The target is a cytochrome P460 domain-containing protein from the Terrabacteria group: MKRGLLSGVVAMSALALAAGLNGVPAKYAEYAGWEVVADKGLPMGGPHAGPGKVVYANPVAAKDWKSGKPLALGSIVVKTAGPASAPTLLAVMEKRQSGWYYEEYFPEGGKYLLKFGGPNNQGLCVGCHTGAKAKDYLFTRP

The starting design is a helical minibinder of 85 residues: NKELKKILIRAGENGAKYIKEKYKKEVKETGKPLTEEEIEEIVKHFEENLNMILKIHGVEGDEEFKKIAKELLEFLRKLLRELMQ

The predicted pose of the binder on its target:
């Protein structure tokens, strides 16, 4: 905060956003400080319905986003609908050793609830995203 | 609508195959086949997720979507029954 203005502002904004997304794991809630890798031409409908969709990629994911190669372990990709600070849904993909891991959160009662995905509920997430296998399961990659 | 139906069918079929492969690995590692009770519990969770998707998209009362969901549940049930023996 007290160091370089730009560096302090970015760190403060990401931390403040994470604190405002009660119920979302901190590592996923940090998306506001990440690179925006897609935000135009995204359809309003479909499984992640909603206006103003944005796709964020953490530094690991962003590095190779356009490479055509599978993203590295530790890649995190977050899709939001609605306002960035108060999304109406928050969909997560995280590259783990066993492959992509999926979660999707929705706001309810002042917090975000995990409604799809999670440790015991990957099936439908994997089912749909297999259609993007050629793009490392990420529909929005070039 | 028509595109959402295609997405649901593809996601559901692929998801059911994924679930079967997950439990196939677990059965192999433990040596313990699935029971009918375990299969129905897995199918119930899948049904809950399918119904939530239908509700979020405002189609939970649509007969074609309900038929698709029912067929997907039977497909999953069929796959998991292969793991009883």

The site on the target includes a helical stretch (Q122, G123, L124, V126, G127, C128 and G131), strand residues F106, K115 and F116, and loop residues such as G46, P47, G117, N120 and N121. All structures and binding outcomes here are computed, not measured. Each mutant is made from the best design so far and compared with it, beginning with the starting design.

## Mutant 1: M52F

Does M52F bring about stronger binding than that of the starting design?

Prediction: Yes, stronger binding is expected.

The starting design cannot be placed on the target with confidence. With phenylalanine at position 52, in its second helix, the binder settles against target F106, K115 and F116. A rigid ring plausibly suits this aromatic patch better than flexible methionine does. M52F is carried forward.

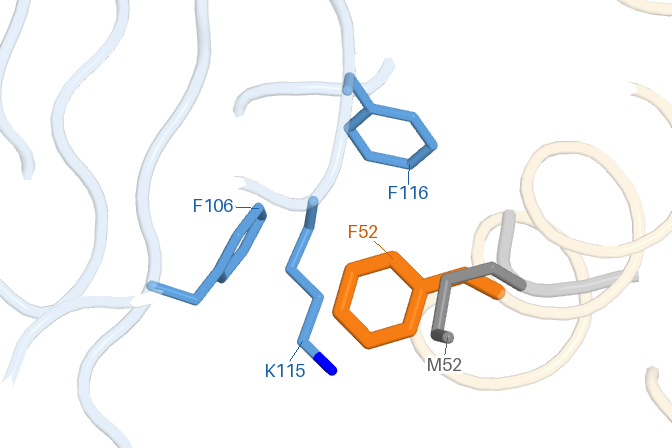
M52F, with the old side chain in gray, the new one in orange, and target F106, K115 and F116 in blue. Here and below, any dashes link polar atoms that lie close in one sampled model; the discussion ignores those that don't recur across predictions.

## Mutant 2: F52I

Is F52I affinity-enhancing, affinity-reducing or neutral?

Prediction: Affinity-reducing, as modelled.

The binder gives up the ring that lies against target F106, K115 and F116, and its placement becomes uncertain again. Isoleucine is also hydrophobic, but shorter and branched near the backbone, so shape seems to matter here. F52 stays.

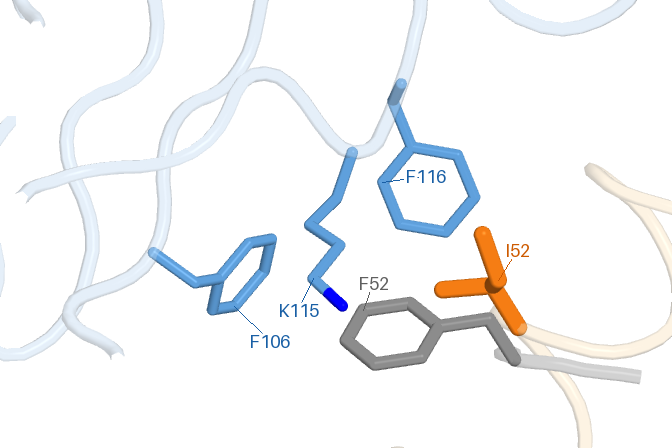
F52I beside target F106, K115 and F116.

## Mutant 3: I7V, F46L, N49K

Should you expect I7V, F46L and N49K to leave binding intact, or change it?

Prediction: Expect a large change for the worse.

Beforehand, binder I7 has no lasting target contact, while F46 rests on target L124. Binder N49 hydrogen-bonds to the backbone of target K115 and touches F116 and L124. The mutant has no reliable binding mode. Disturbing F46 or N49 is the likelier cause, though the mutations cannot be separated. None is kept.

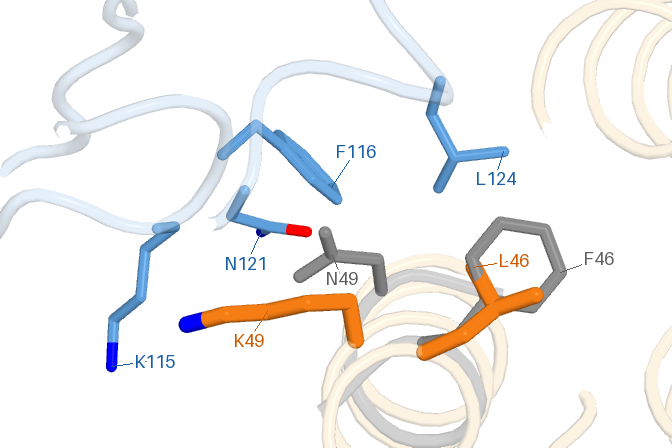
N49K and F46L with target K115, F116, N121 and L124.

## Mutant 4: G15D, N49Q, I56R

Are G15D, N49Q and I56R likely to strengthen binding?

Prediction: No, they are expected to weaken it greatly.

Binder G15, in the first helix, grazes target G123, L124 and G127, and binder I56 brushes target F116. The mutant puts charges at both largely nonpolar spots and lengthens the hydrogen-bonding side chain at 49. Any of these could explain why no dependable complex emerges. All are dropped.

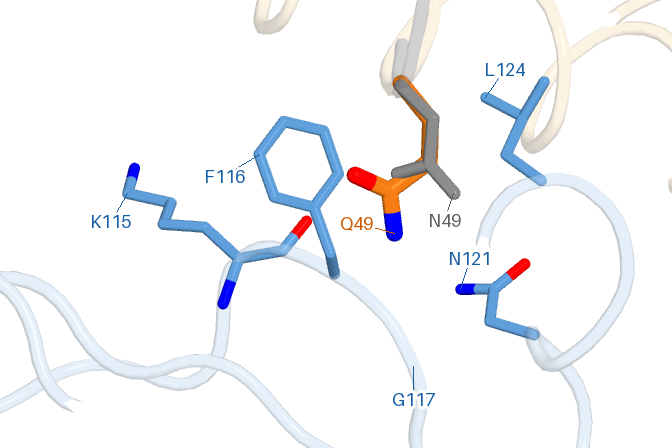
N49Q, laid onto the earlier design's pose, with target K115, F116, G117, N121 and L124.

## Mutant 5: G15N

What is your best estimate: does G15N strengthen, weaken or preserve binding?

Prediction: Weakens it sharply, by this estimate.

This time position 15 changes alone, and that is enough to unsettle the binder's placement. Having no side chain, glycine probably lets the first helix lie close to target G123, L124 and G127, where asparagine would need more room. G15 stays.

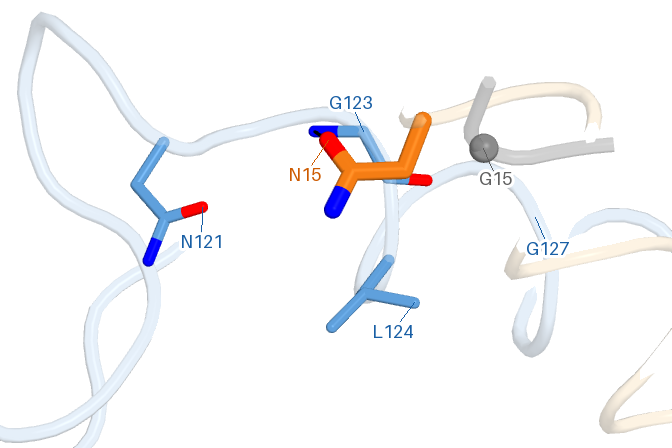
G15N with target N121, G123, L124 and G127.

## Mutant 6: I7L, A11M, N14Y

Do I7L, A11M and N14Y give stronger binding than the best design so far?

Prediction: No, modelled binding is far weaker.

All three lie in the binder's first helix. Before the change, A11 meets target C128, N14 meets target G127, and I7 has no regular partner. Afterwards the complex is too uncertain to read. Added bulk may crowd the target helix, but no single mutation can be blamed, and the set is discarded.

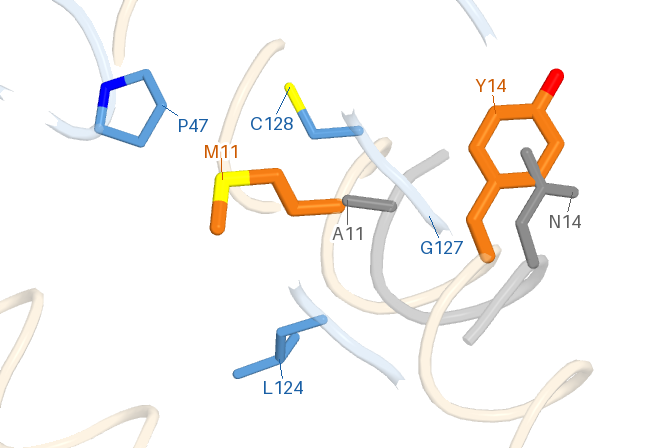
A11M and N14Y near target P47, L124, G127 and C128.

## Mutant 7: A11K, F52Y, I53L

How would you classify A11K, F52Y and I53L together: affinity-enhancing, affinity-reducing or neutral?

Prediction: Strongly affinity-reducing, as computed.

The mutant brings a charge to the position facing target C128, adds a hydroxyl to the ring by target F106, K115 and F116, and reshapes binder I53, another partner of F116. Polar groups may be costly in these nonpolar contacts, but without a trustworthy structure the cause stays open. None is kept.

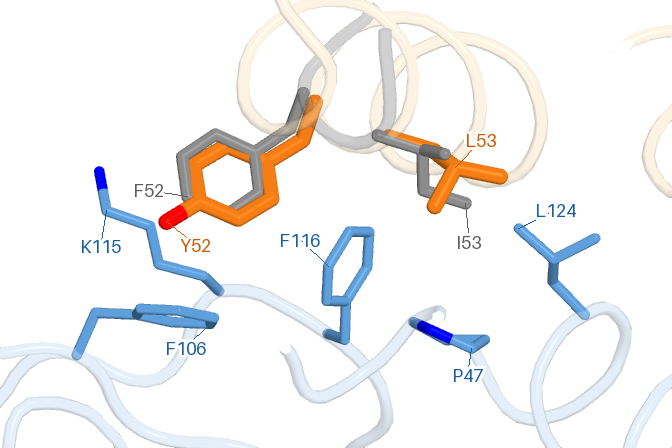
F52Y and I53L with target P47, F106, K115, F116 and L124.

## Mutant 8: R10F

Would you expect R10F to change binding, or leave it intact?

Prediction: Expect a large change for the better.

Binder R10, in the first helix, makes no sustained contact with the target. Phenylalanine there lies against target C128 and G131. Glycine leaves the backbone exposed, and a flat ring can probably cover that surface better than a mobile, charged arginine. R10F joins M52F in the best design so far.

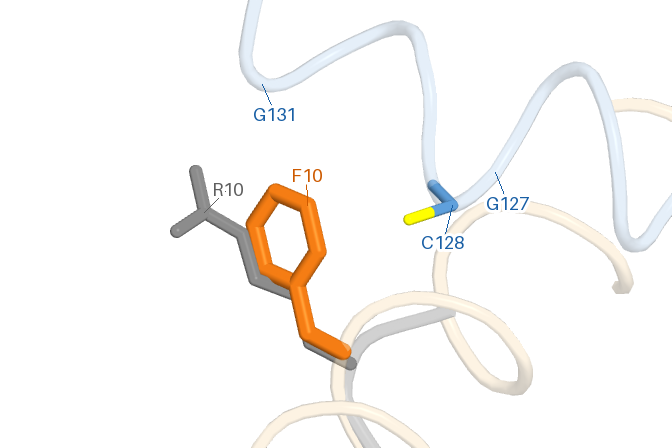
R10F beside target G127, C128 and G131.

## Mutant 9: G15L

Is G15L likely to strengthen binding?

Prediction: No, predicted binding falls steeply.

Binder G15 now lightly touches target G123 and G127, and with leucine in its place no clear docking arrangement remains. Since nonpolar leucine fares as poorly as polar asparagine, lack of space is the likely problem. G15 stays.

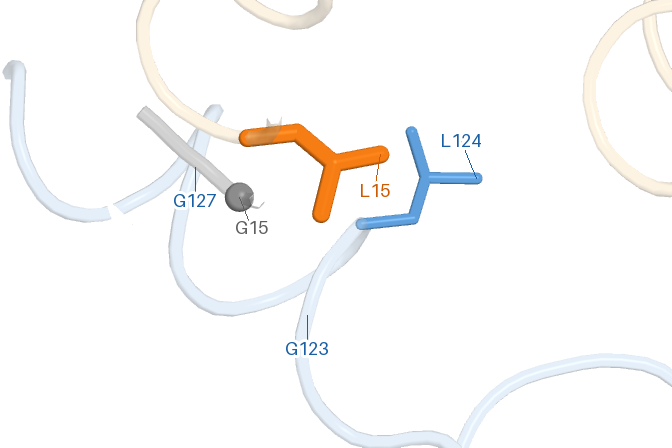
G15L with target G123, L124 and G127.

## Mutant 10: H57N

Would you estimate that H57N strengthens, weakens or preserves binding?

Prediction: Preserves it, by this estimate.

Binder H57, in the second helix, leans on target loop residue P47, whereas asparagine finds no consistent partner. The lost contact apparently contributes little in this design. With no gain, the best design so far retains H57.

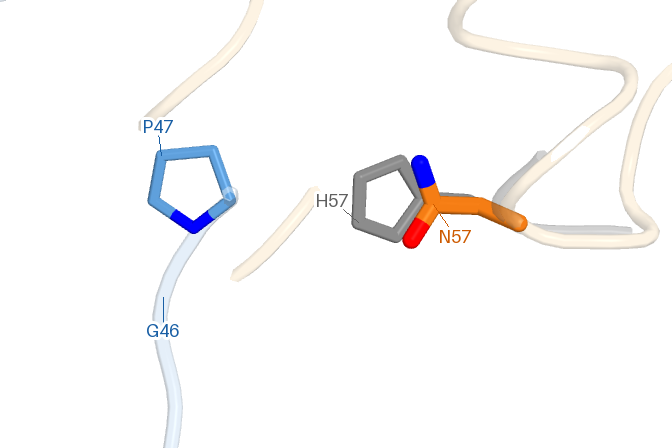
H57N near target G46 and P47.

## Mutant 11: A11M

Does A11M bring about stronger binding than that of the best design so far?

Prediction: No, computed binding is about the same.

Methionine keeps alanine's contact with target C128 and also reaches target L124, while binder N14 gains a hydrogen bond to the backbone of target G127. The extra contacts bring no net benefit, perhaps because fitting a long, flexible side chain has its own cost. A11 is retained.

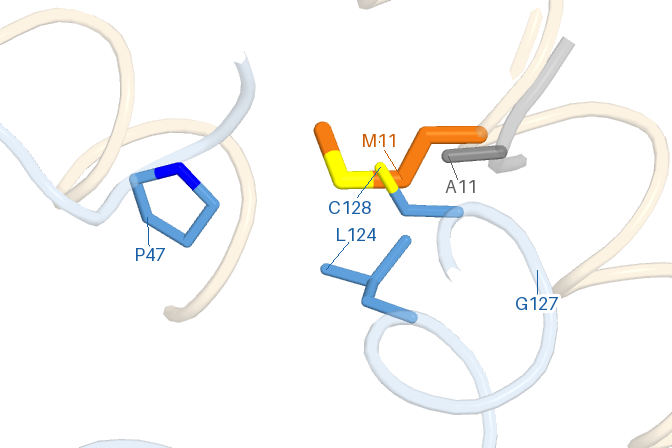
A11M with target P47, L124, G127 and C128.

## Mutant 12: A11L

Would you call A11L affinity-enhancing, affinity-reducing or neutral?

Prediction: Affinity-reducing, by a wide computed margin.

Alanine sits against target C128, but leucine leaves the binder without a well-defined position. Size alone is an unlikely explanation, because methionine is tolerated. An unbranched chain may bend around the target helix where leucine's forked end cannot. The mutation is dropped.

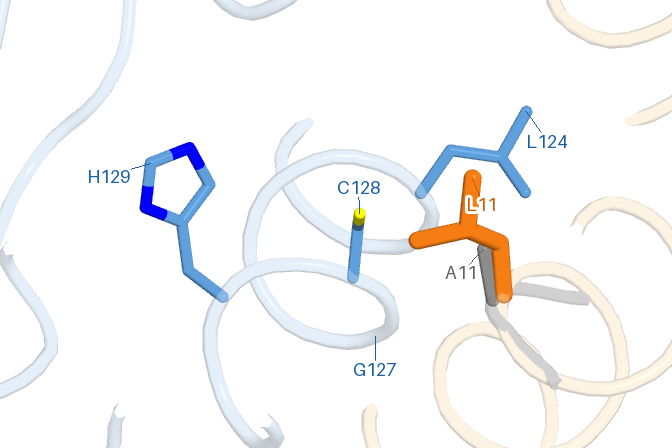
A11L, laid onto the earlier design's pose, with target L124, G127, C128 and H129.

## Mutant 13: G15S

Should you expect G15S to leave binding intact, or change it?

Prediction: Expect it to change, much for the worse.

Where glycine only skims target G123 and G127, serine presses on target G123 and L124 and hydrogen-bonds to the G123 backbone. Binder I53 also gains contact with target L124. These apparent gains do not explain the result. Together with the other mutations at 15, it suggests that even a small side chain hinders the close approach of the helices. G15 stays.

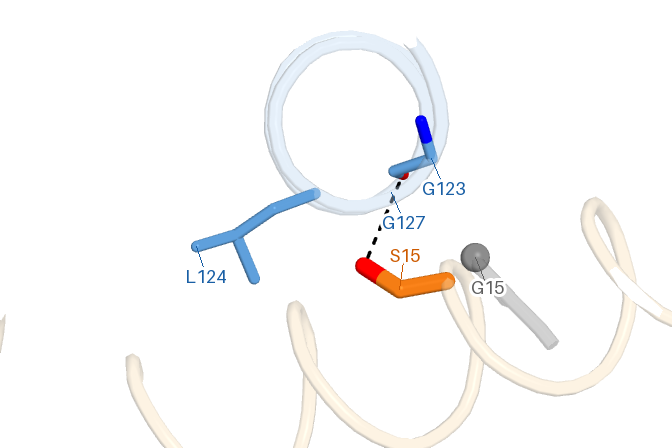
G15S beside target G123, L124 and G127.

## Mutant 14: F10L

Is F10L likely to make binding stronger?

Prediction: No, it is predicted to make it far weaker.

Binder F10 covers target C128 and G131, but leucine, like the original arginine, fails to stay in touch with the target. Hydrophobicity alone seems insufficient without the reach and flat face of the ring. F10 stays.

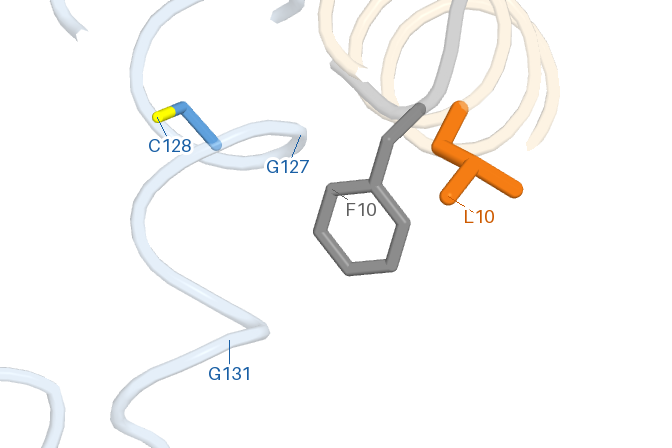
F10L with target G127, C128 and G131.

## Mutant 15: A11M, F52L, I53F

By your best estimate, do A11M, F52L and I53F strengthen, weaken or preserve binding?

Prediction: They strengthen it, by this estimate.

Binder F53 keeps isoleucine's contact with target F116 and extends to target P47. Binder L52 holds target K115 and F116 but loses F106, and binder M11 touches target L124 as well as C128. Elsewhere, binder N14 and H57 gain hydrogen bonds to the backbones of target G127 and P47, respectively, while binder N49 loses its packing against target F116.

The new ring at 53 may more than repay the one removed at 52, though no mutant isolates it. All three mutations are carried forward.

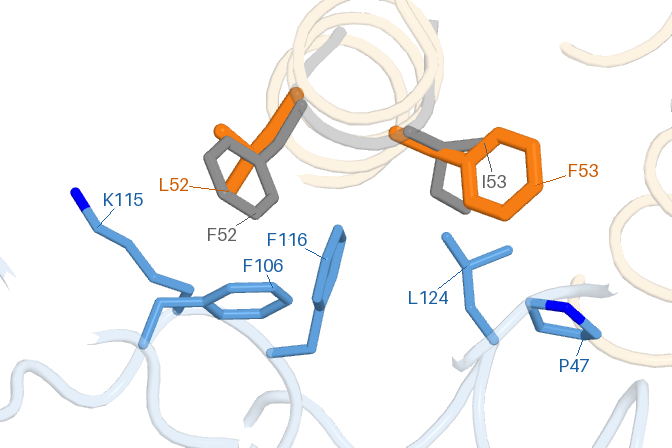
F52L and I53F with target P47, F106, K115, F116 and L124.

## Mutant 16: Y18W, L52F, H57N

Do Y18W, L52F and H57N produce stronger binding than the best design so far?

Prediction: Yes, modelled binding is stronger.

Binder W18 sets a broader ring against the residues tyrosine touches, target Q122, G123 and V126. Binder F52 regains target F106, and position 57 shifts its packing and hydrogen bond from target P47 to G46. Binder H45 gains a backbone hydrogen bond with target N121, and binder N49 bonds to the backbone of target K115 and meets F116 again. Binder I7 loses a contact with target P47.

A benefit from F52 would agree with the first two mutants, but the credit here belongs to the group. All three are kept.

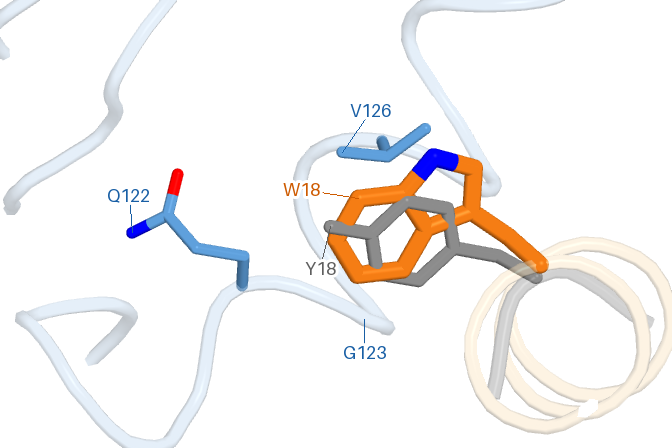
Y18W beside target Q122, G123 and V126.

## Mutant 17: M11I, H45N, N49S

Is the combination of M11I, H45N and N49S affinity-enhancing, affinity-reducing or neutral?

Prediction: Greatly affinity-reducing, as modelled.

At binder position 49, serine keeps the hydrogen bond to target N121 but loses those to the backbone of target K115 and G117. Binder N45 keeps the backbone bond with target N121 but lacks histidine's packing against target N120. Binder I11 touches target G127 in addition to L124 and C128, while binder N14 loses its bond to G127.

Serine is probably too short to span the polar network, and branching at 11 may also hurt, but their shares are unknown. None is kept.

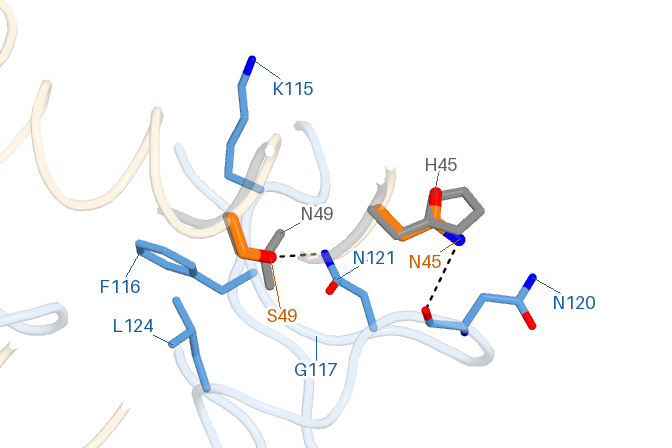
N49S and H45N with target K115, F116, G117, N120, N121 and L124.

## Mutant 18: I56V

Would you expect I56V to leave binding as it is, or change it?

Prediction: Expect a change for the worse.

Binder I56 now bridges target P47, F106 and F116. Valine, one carbon smaller, reaches only F106 and probably leaves a gap between the target's loop and strands. I56 stays.

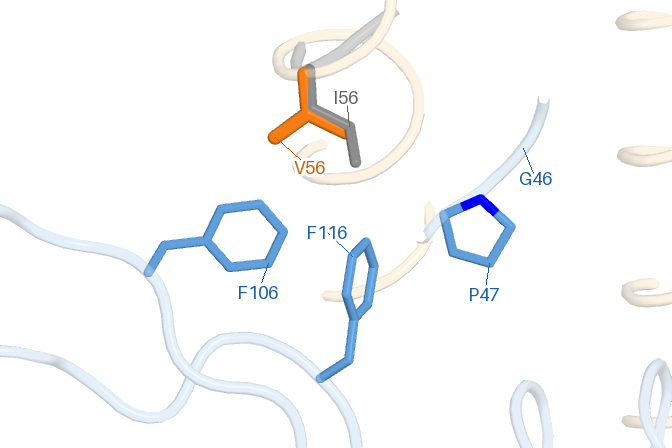
I56V near target G46, P47, F106 and F116.

## Mutant 19: M11A

Is M11A likely to strengthen binding?

Prediction: Yes, stronger binding is predicted.

Alanine keeps target C128 but gives up target L124, and binder N14 loses its hydrogen bond to target G127, so the contacts do not account for the gain. Alanine and methionine are about equal in mutant 11, which suggests that the preference depends on the rest of the interface. M11A is kept.

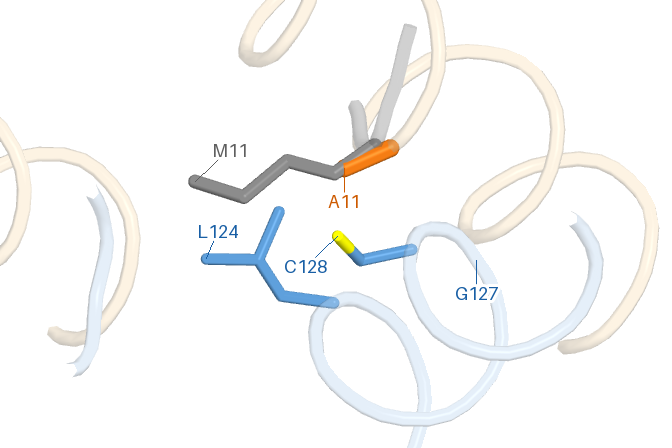
M11A with target L124, G127 and C128.

## The resulting design

Mutant 19 is the best design overall and is predicted to bind far better than the start: NKELKKILIFAGENGAKWIKEKYKKEVKETGKPLTEEEIEEIVKHFEENLNFFLKINGVEGDEEFKKIAKELLEFLRKLLRELMQ

It differs from the start by R10F, Y18W, M52F, I53F and H57N, and its interface is modelled with confidence.

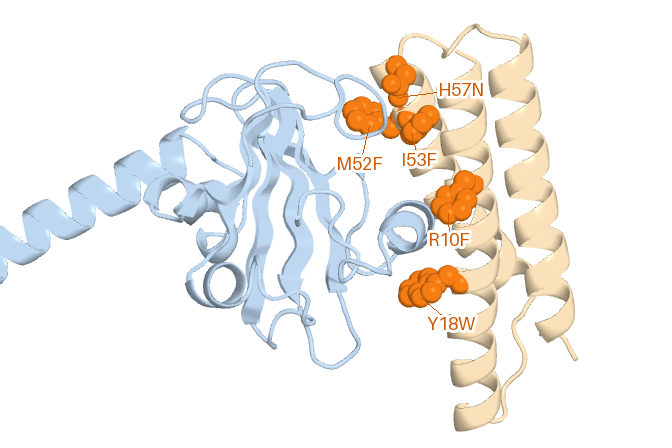
The whole final complex, with the target in pale blue, the binder in pale orange, and side chains that differ from the start as orange spheres.

## What this target wants from a binder

On the binder's first helix, the predictions favor small residues flanked by aromatic rings. Keep glycine at 15, close to the target's glycine-rich helix, and alanine at 11, against target C128. Phenylalanine at 10 covers target C128 and G131 and gives the largest predicted gain of any single mutation. Tryptophan at 18 lies over target Q122, G123 and V126, though its own effect is not isolated. Binder N14 and I19 complete this face at target G127 and G123, respectively.

On the second helix, the predictions favor phenylalanine at 52 and isoleucine at 56 against target F106 and F116. Binder F53 and N57 engage the target's G46 and P47 loop, with a benefit seen only in combinations, and binder F46 and L50 give target L124 nonpolar partners. Binder N49 and H45 supply a polar anchor, with N49 bonding to the backbone of target K115 and G117 and both engaging target N121.

The predictions argue against adding a side chain at 15, branching at 11, removing the ring at 10, putting isoleucine at 52 or shortening 56. Replacing N49 also looks risky, although it is only ever changed alongside other residues. Along the target helix, they favor leaving room for a close fit over adding contacts.